Designing a nanobody against acylphosphatase

The target is acylphosphatase from Planctomycetia: MNMSEKIRVKAIYNGTVQGVGFRATTAMLAENAGVTGTVRNLPDGSVELVAEGWPGDVDAYLDRIAEQLRHRIDTVDLRRGPATDEFDRFRIAY

The starting binder is a nanobody, numbered sequentially along its chain: EVQLVESGGGLVQPGGSLRLSCTTSTSISNFNIMGWYRQAPGKQRELVASITSGGSLRYADSMKGRFTISRDNARNTVFLEMNNLTTEDTAVYYCNAYRQPTPNFYKNYWGQGTQVTVSS

All structures and binding outcomes here are computed predictions, not experimental measurements.

Problem. The first variant changes the binder's CDR3 loop: tyrosine 98 to glutamine and tyrosine 106 to asparagine. Tyr98 rests against target Ala66 and Arg70, while Tyr106 forms a backbone hydrogen bond with target Val76 and covers Val76 and Leu78. Can smaller polar residues serve?

Solution. The predicted effect is strongly negative, and the starting design remains the incumbent, the best so far. No reliable pose emerges. Lost aromatic surface may be responsible, at either position or both.

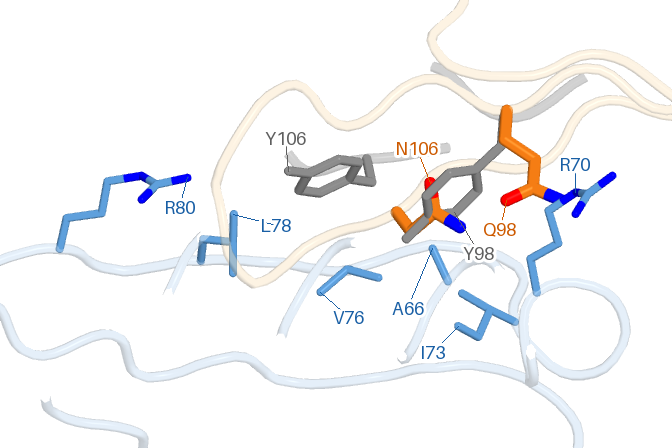
Binder Gln98 and Asn106 overlaid on the earlier pose near target Ala66, Arg70, Val76 and Leu78, with old side chains gray, new ones orange and target residues blue. Here and below, any dashes link polar atoms that lie close in one sampled model; the discussion ignores those that don't recur across predictions.

Problem. Binder Asn104 pairs its backbone with target Leu78, and binder Asn108 hydrogen-bonds to the backbones of target Arg70, Ile73 and Asp74. What follows from asparagine 104 to aspartate with asparagine 108 to leucine?

Solution. The variant badly underperforms in silico, with no dependable placement. Leucine cannot make side-chain hydrogen bonds, a plausible cause, though Asp104 may contribute.

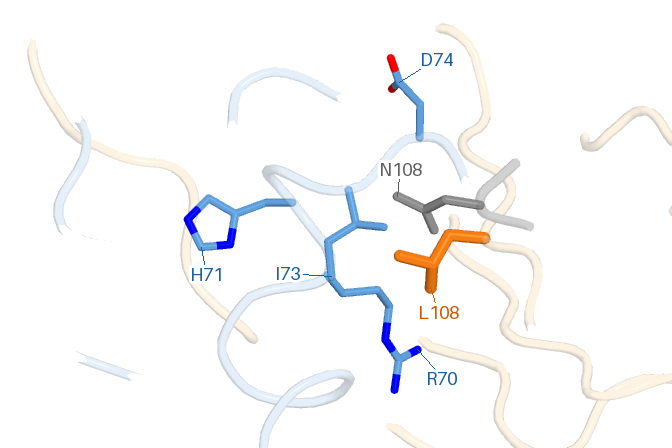
Binder Leu108 beside target Arg70, His71, Ile73 and Asp74.

Problem. Binder Phe105 lies across Thr75 and Asp77 on a target strand. What does phenylalanine 105 to aspartate do?

Solution. It is predicted to weaken binding greatly and leaves the pose uncertain. Aspartate probably covers too little and repels target Asp77.

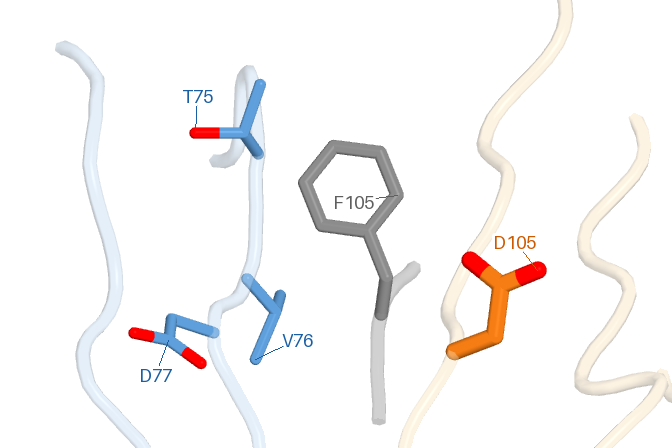
Binder Asp105 near target Thr75, Val76 and Asp77.

Problem. In the binder's CDR2, Thr52 makes no steady target contact. Does threonine 52 to asparagine matter?

Solution. The predicted effect is positive, and this variant becomes the incumbent. Asn52 just grazes target Glu67. Its longer reach may bring a hydrogen-bond donor toward that carboxylate.

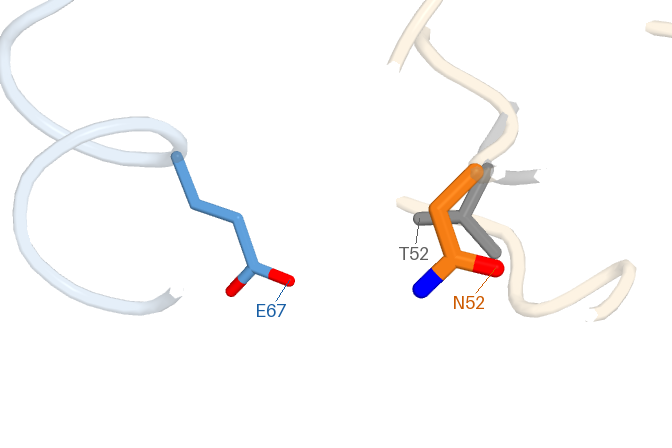
Binder Asn52 and target Glu67.

Problem. Binder Tyr106 still lies over target Val76 and Leu78. How does tyrosine 106 to glutamine fare alone?

Solution. Predicted binding falls sharply, and no trustworthy pose is found. Glutamine can supply the same backbone hydrogen bond, so the tyrosine side chain seems to matter on this hydrophobic patch.

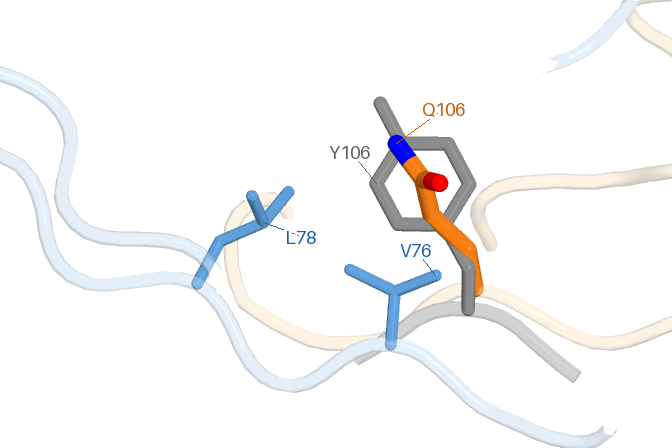
Binder Gln106 near target Val76 and Leu78.

Problem. Consider phenylalanine 31 to leucine, tyrosine 98 to tryptophan and phenylalanine 105 to tyrosine. Binder Phe31, in CDR1, has no steady contact, Tyr98 meets target Ala66 and Arg70, and Phe105 meets target Thr75 and Asp77. What is their joint effect?

Solution. The variant outperforms the incumbent in silico, and all three edits carry forward. Trp98 additionally reaches target Ile73 and Val76, Tyr105 keeps the same partners, and Leu31 has none. Binder Ile33 loses target Ala66 and Glu67. Wider hydrophobic coverage might help, but no edit can be credited individually.

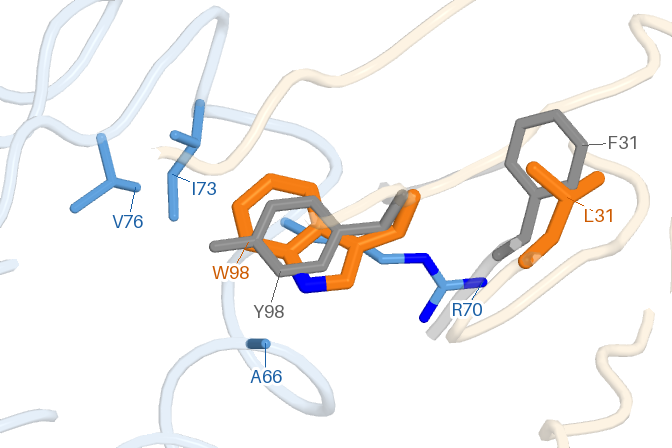
Binder Trp98 and Leu31, with target Ala66, Arg70, Ile73 and Val76.

Problem. Binder Ile33 now touches target Arg70, Arg58 forms a salt bridge with target Glu67, and Tyr105 covers target Thr75 and Asp77. What about isoleucine 33 to phenylalanine, arginine 58 to tyrosine and tyrosine 105 to leucine?

Solution. The combination is predicted to weaken binding. Phe33 adds contact with target Glu67, but Tyr58 only brushes that residue, and Leu105 skims the strand. Losing the salt bridge is one possible cost.

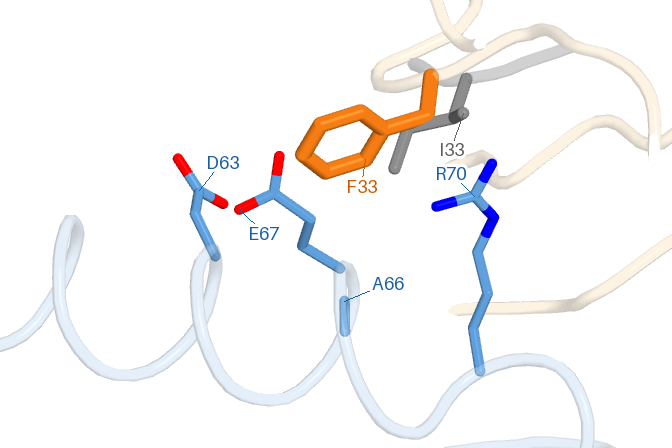
Binder Phe33 near target Asp63, Ala66, Glu67 and Arg70.

Problem. Binder Asn108 bonds to the target backbone at Arg70, Ile73 and Asp74. What happens with asparagine 108 to tryptophan?

Solution. The predicted effect is severely negative, with no settled pose. The bulky ring probably cannot fit where a compact amide meets the backbone.

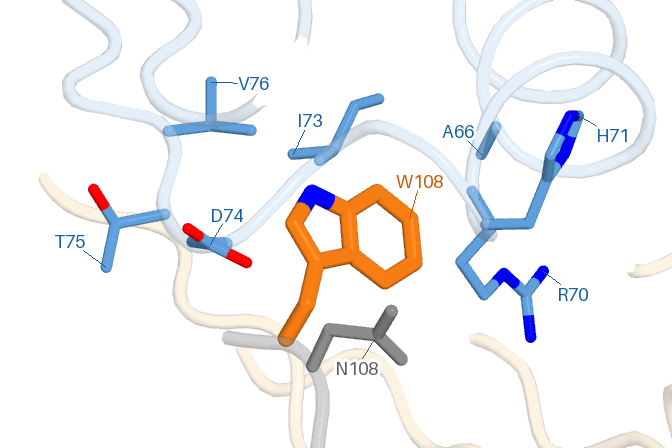
Binder Trp108 amid target Arg70, His71, Ile73 and Asp74.

Problem. Threonine is common in strands. With binder Tyr106 covering target Val76 and Leu78, how does tyrosine 106 to threonine compare?

Solution. It underperforms by a wide margin in silico. Thr106 keeps the backbone bond and contact with target Val76 but misses Leu78. Strand pairing apparently needs support from a broader side chain.

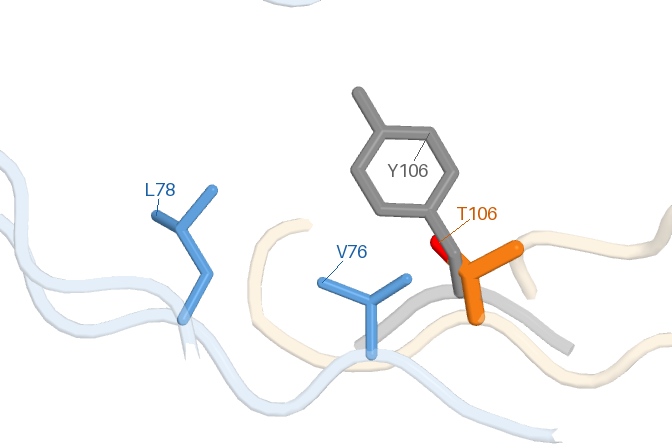
Binder Thr106 with target Val76 and Leu78.

Problem. Binder Tyr105 sits on target Thr75 and Asp77. What does tyrosine 105 to leucine do by itself?

Solution. Predicted binding is about unchanged, and the incumbent stays. Leu105 only lightly touches target Thr75, Val76 and Asp77, so a ring seems optional. This points to positions 33 or 58 in the earlier loss involving Leu105.

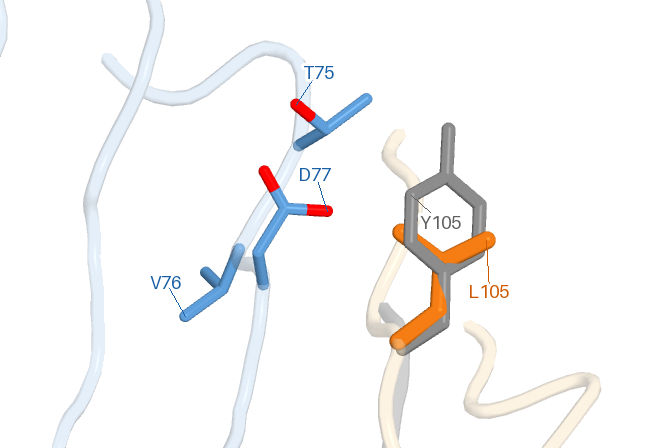
Binder Leu105 over target Thr75, Val76 and Asp77.

Problem. Binder Gln100 grazes target Leu78 and Arg80, while Tyr106 covers target Val76 and Leu78. What results from glutamine 100 to valine with tyrosine 106 to glutamine?

Solution. The pair is predicted to weaken binding substantially. Val100 has no steady contact, whereas Gln106 retains tyrosine's partners. The contacts explain little, but Gln106 also fares poorly alone.

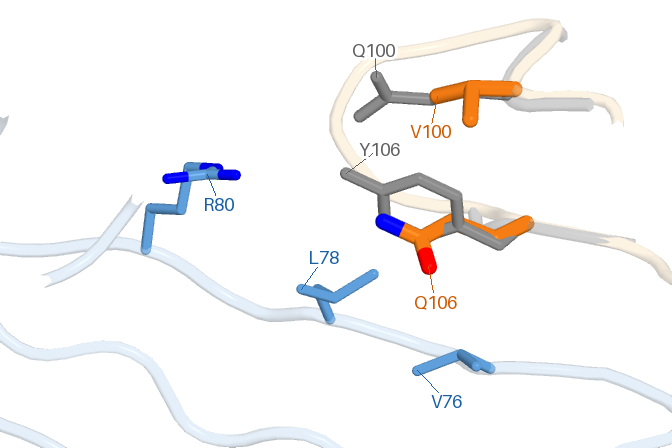
Binder Gln106 and Val100, with target Val76, Leu78 and Arg80.

Problem. Binder Pro103 brushes target Leu78 and Arg80, Asn104 pairs with Leu78, and Tyr105 covers target Thr75 and Asp77. How do proline 103 to glycine, asparagine 104 to histidine and tyrosine 105 to glutamate fare?

Solution. In silico they fall far behind the incumbent, without a credible pose. Glutamate may repel target Asp77 and glycine may loosen the loop, but the effects cannot be separated.

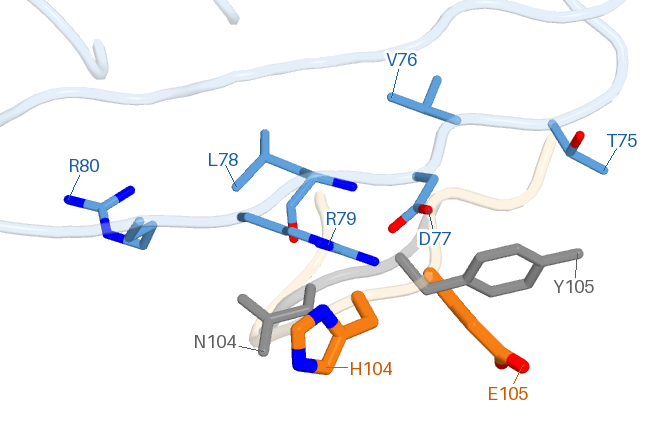
Binder His104 and Glu105 along target Thr75 to Arg80.

Problem. Binder Ser50 lightly touches target Arg70, while Tyr105 and Tyr106 line the strand from target Thr75 to Leu78. What about serine 50 to arginine, tyrosine 105 to phenylalanine and tyrosine 106 to asparagine?

Solution. The predicted effect is heavily negative, and the binder cannot be placed reliably. Losing Tyr106 is a likely cause, and Arg50 may also repel target Arg70.

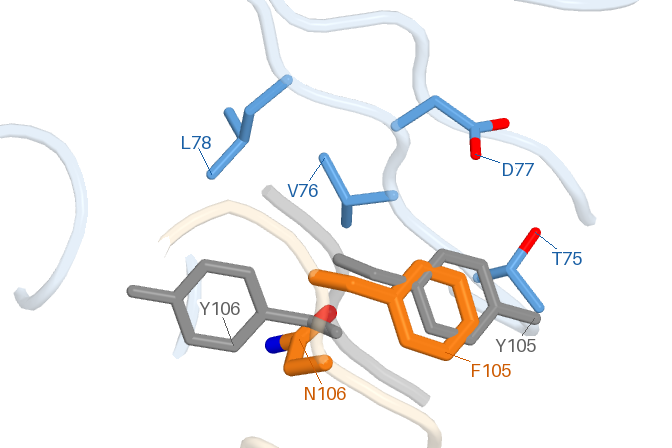
Binder Asn106 and Phe105 overlaid on the earlier pose beside target Thr75 to Leu78.

Problem. With binder Tyr105 against target Thr75 and Asp77, what does tyrosine 105 to phenylalanine do alone?

Solution. The predicted effect is neutral, so tyrosine stays. Phe105 keeps both partners, suggesting that the hydroxyl adds little.

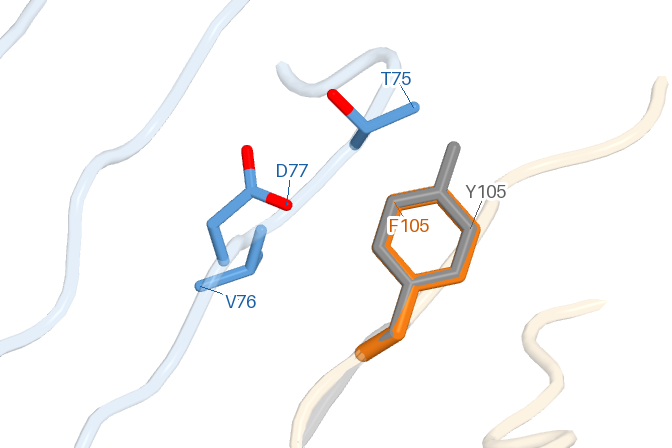
Binder Phe105 over target Thr75, Val76 and Asp77.

Problem. Binder Asn104 and Tyr106 pair with target Leu78 and Val76, respectively, and both lean on Leu78. What follows from asparagine 104 to aspartate and tyrosine 106 to lysine?

Solution. This variant greatly underperforms in silico. The backbone bonds survive and Lys106 keeps its partners, but Asp104 no longer leans on target Leu78, and binder Tyr105 loses target Asp77. Charges may suit this hydrophobic patch poorly.

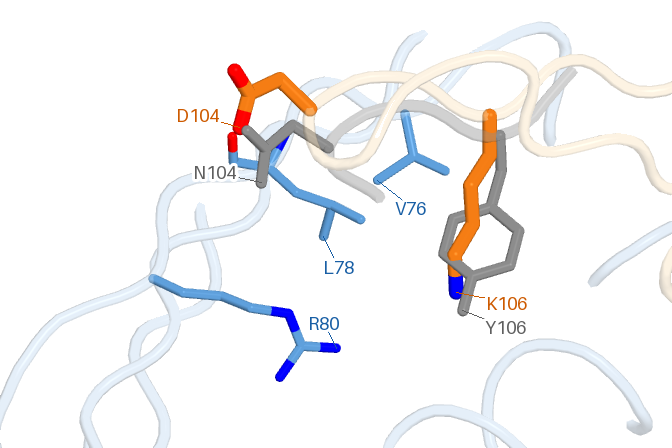
Binder Lys106 and Asp104 near target Val76, Leu78 and Arg80.

Problem. Binder Trp98 contacts target Ala66, Arg70, Ile73 and Val76, while Pro101 has no steady partner. What comes of tryptophan 98 to tyrosine with proline 101 to valine?

Solution. Together they are predicted to strengthen binding and give a new incumbent. Tyr98 keeps only target Ala66 and Arg70, Val101 has no steady contact, and Tyr106 loses target Leu78. However, binder Ile33 regains target Ala66 and Glu67, and binder Pro103 gains a backbone hydrogen bond to target Arg80. The loop may settle better, through either edit or both.

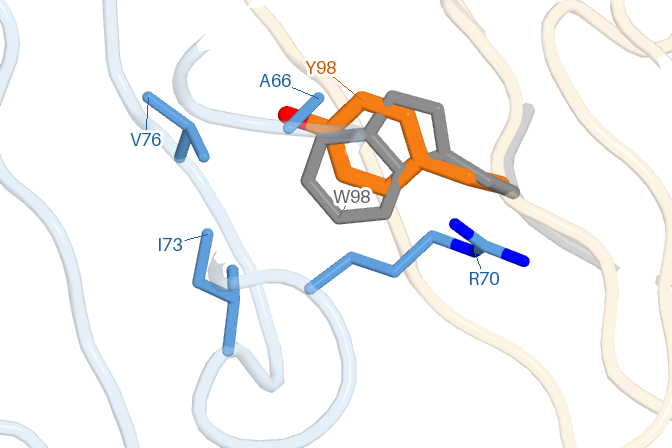
Binder Tyr98 near target Ala66, Arg70, Ile73 and Val76.

Problem. Binder Tyr98 meets target Ala66 and Arg70, and Tyr106 pairs with and rests on target Val76. How do tyrosine 98 to valine and tyrosine 106 to phenylalanine perform?

Solution. Binding is predicted to weaken markedly. Val98 keeps only target Arg70, Phe106 only its backbone bond, and binder Ile33 loses its contacts. Binder Tyr37 gains hydrogen bonds to target Glu67 and Arg70, and binder Arg45 meets target His71, suggesting a shifted pose. Either edit could be responsible.

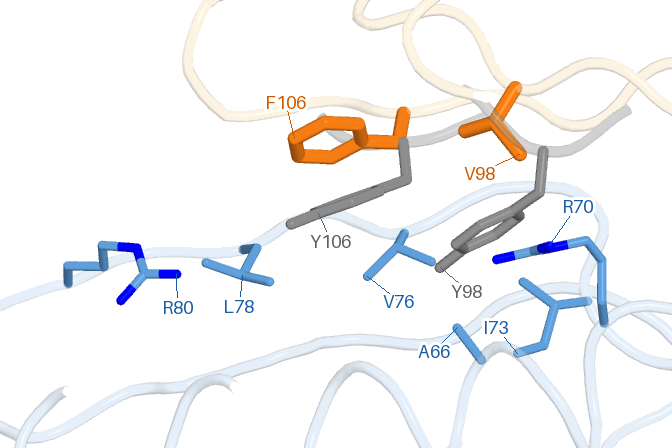
Binder Phe106 and Val98, with target Ala66, Arg70, Val76 and Leu78.

Problem. Binder Tyr105 still spans target Thr75 and Asp77. What does tyrosine 105 to isoleucine do?

Solution. Its predicted effect is strongly negative. Ile105 keeps only target Asp77. Despite new contacts elsewhere, hydrogen bonds from binder Gln44 to target Arg72 and binder Pro103 to target Arg80 disappear. Since leucine was tolerated, branching next to the backbone may be the difficulty.

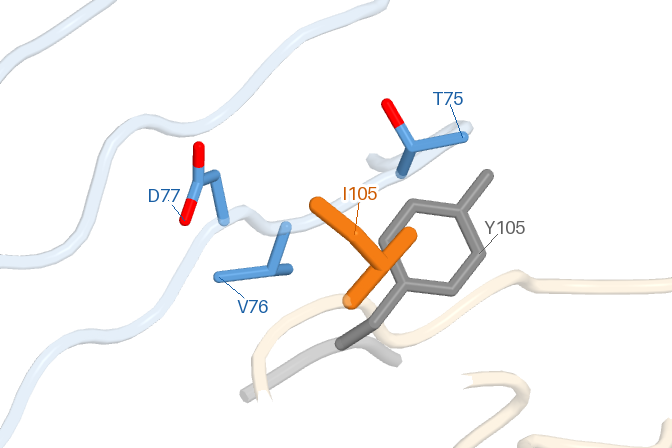
Binder Ile105 beside target Thr75, Val76 and Asp77.

Problem. Binder Ile33 contacts target Ala66, Glu67 and Arg70, while Asn52 now hydrogen-bonds to Glu67 and Arg58 lies against it. What about isoleucine 33 to glycine, asparagine 52 to threonine and arginine 58 to lysine?

Solution. The variant trails far behind in silico, with no convincing pose. All three edits alter the grip around target Glu67, and the reversal at 52 undoes an earlier predicted gain.

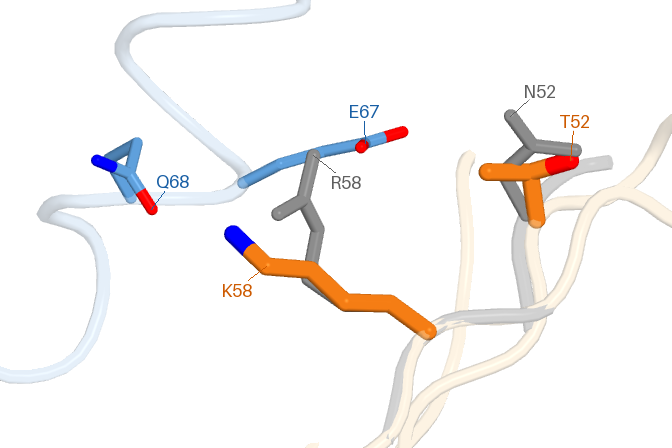
Binder Lys58 and Thr52 overlaid on the earlier pose near target Glu67 and Gln68.

The best design carries Leu31, Asn52, Val101 and Tyr105, and far outperforms the start in silico, with a confidently predicted interface: EVQLVESGGGLVQPGGSLRLSCTTSTSISNLNIMGWYRQAPGKQRELVASINSGGSLRYADSMKGRFTISRDNARNTVFLEMNNLTTEDTAVYYCNAYRQVTPNYYKNYWGQGTQVTVSS

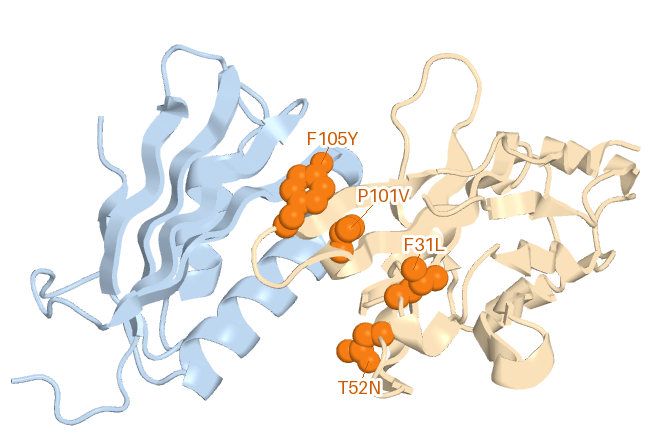
The final complex, with the target pale blue, the binder pale orange and changed side chains as orange spheres.

The predictions favor a CDR3 that pairs with the target strand from Asp74 to Leu78 through the backbones of binder residues 108, 106 and 104. Keep Tyr106 over target Val76, and keep Asn108, whose compact amide suits the target backbone at Arg70 and Ile73. Position 105 accepts tyrosine, phenylalanine or leucine over target Thr75 and Asp77.

Against the target helix, the predictions favor binder Ile33, an aromatic residue at 98 near target Ala66 and Arg70, and Asn52 and Arg58 beside target Glu67. Binder Tyr37, Gln44, Asn96 and Trp110 complete the contact with target Arg70, His71 and Arg72, though they go untested. Avoid acidic residues or isoleucine at 105, smaller polar or charged replacements at 106, and bulky hydrophobic ones at 108.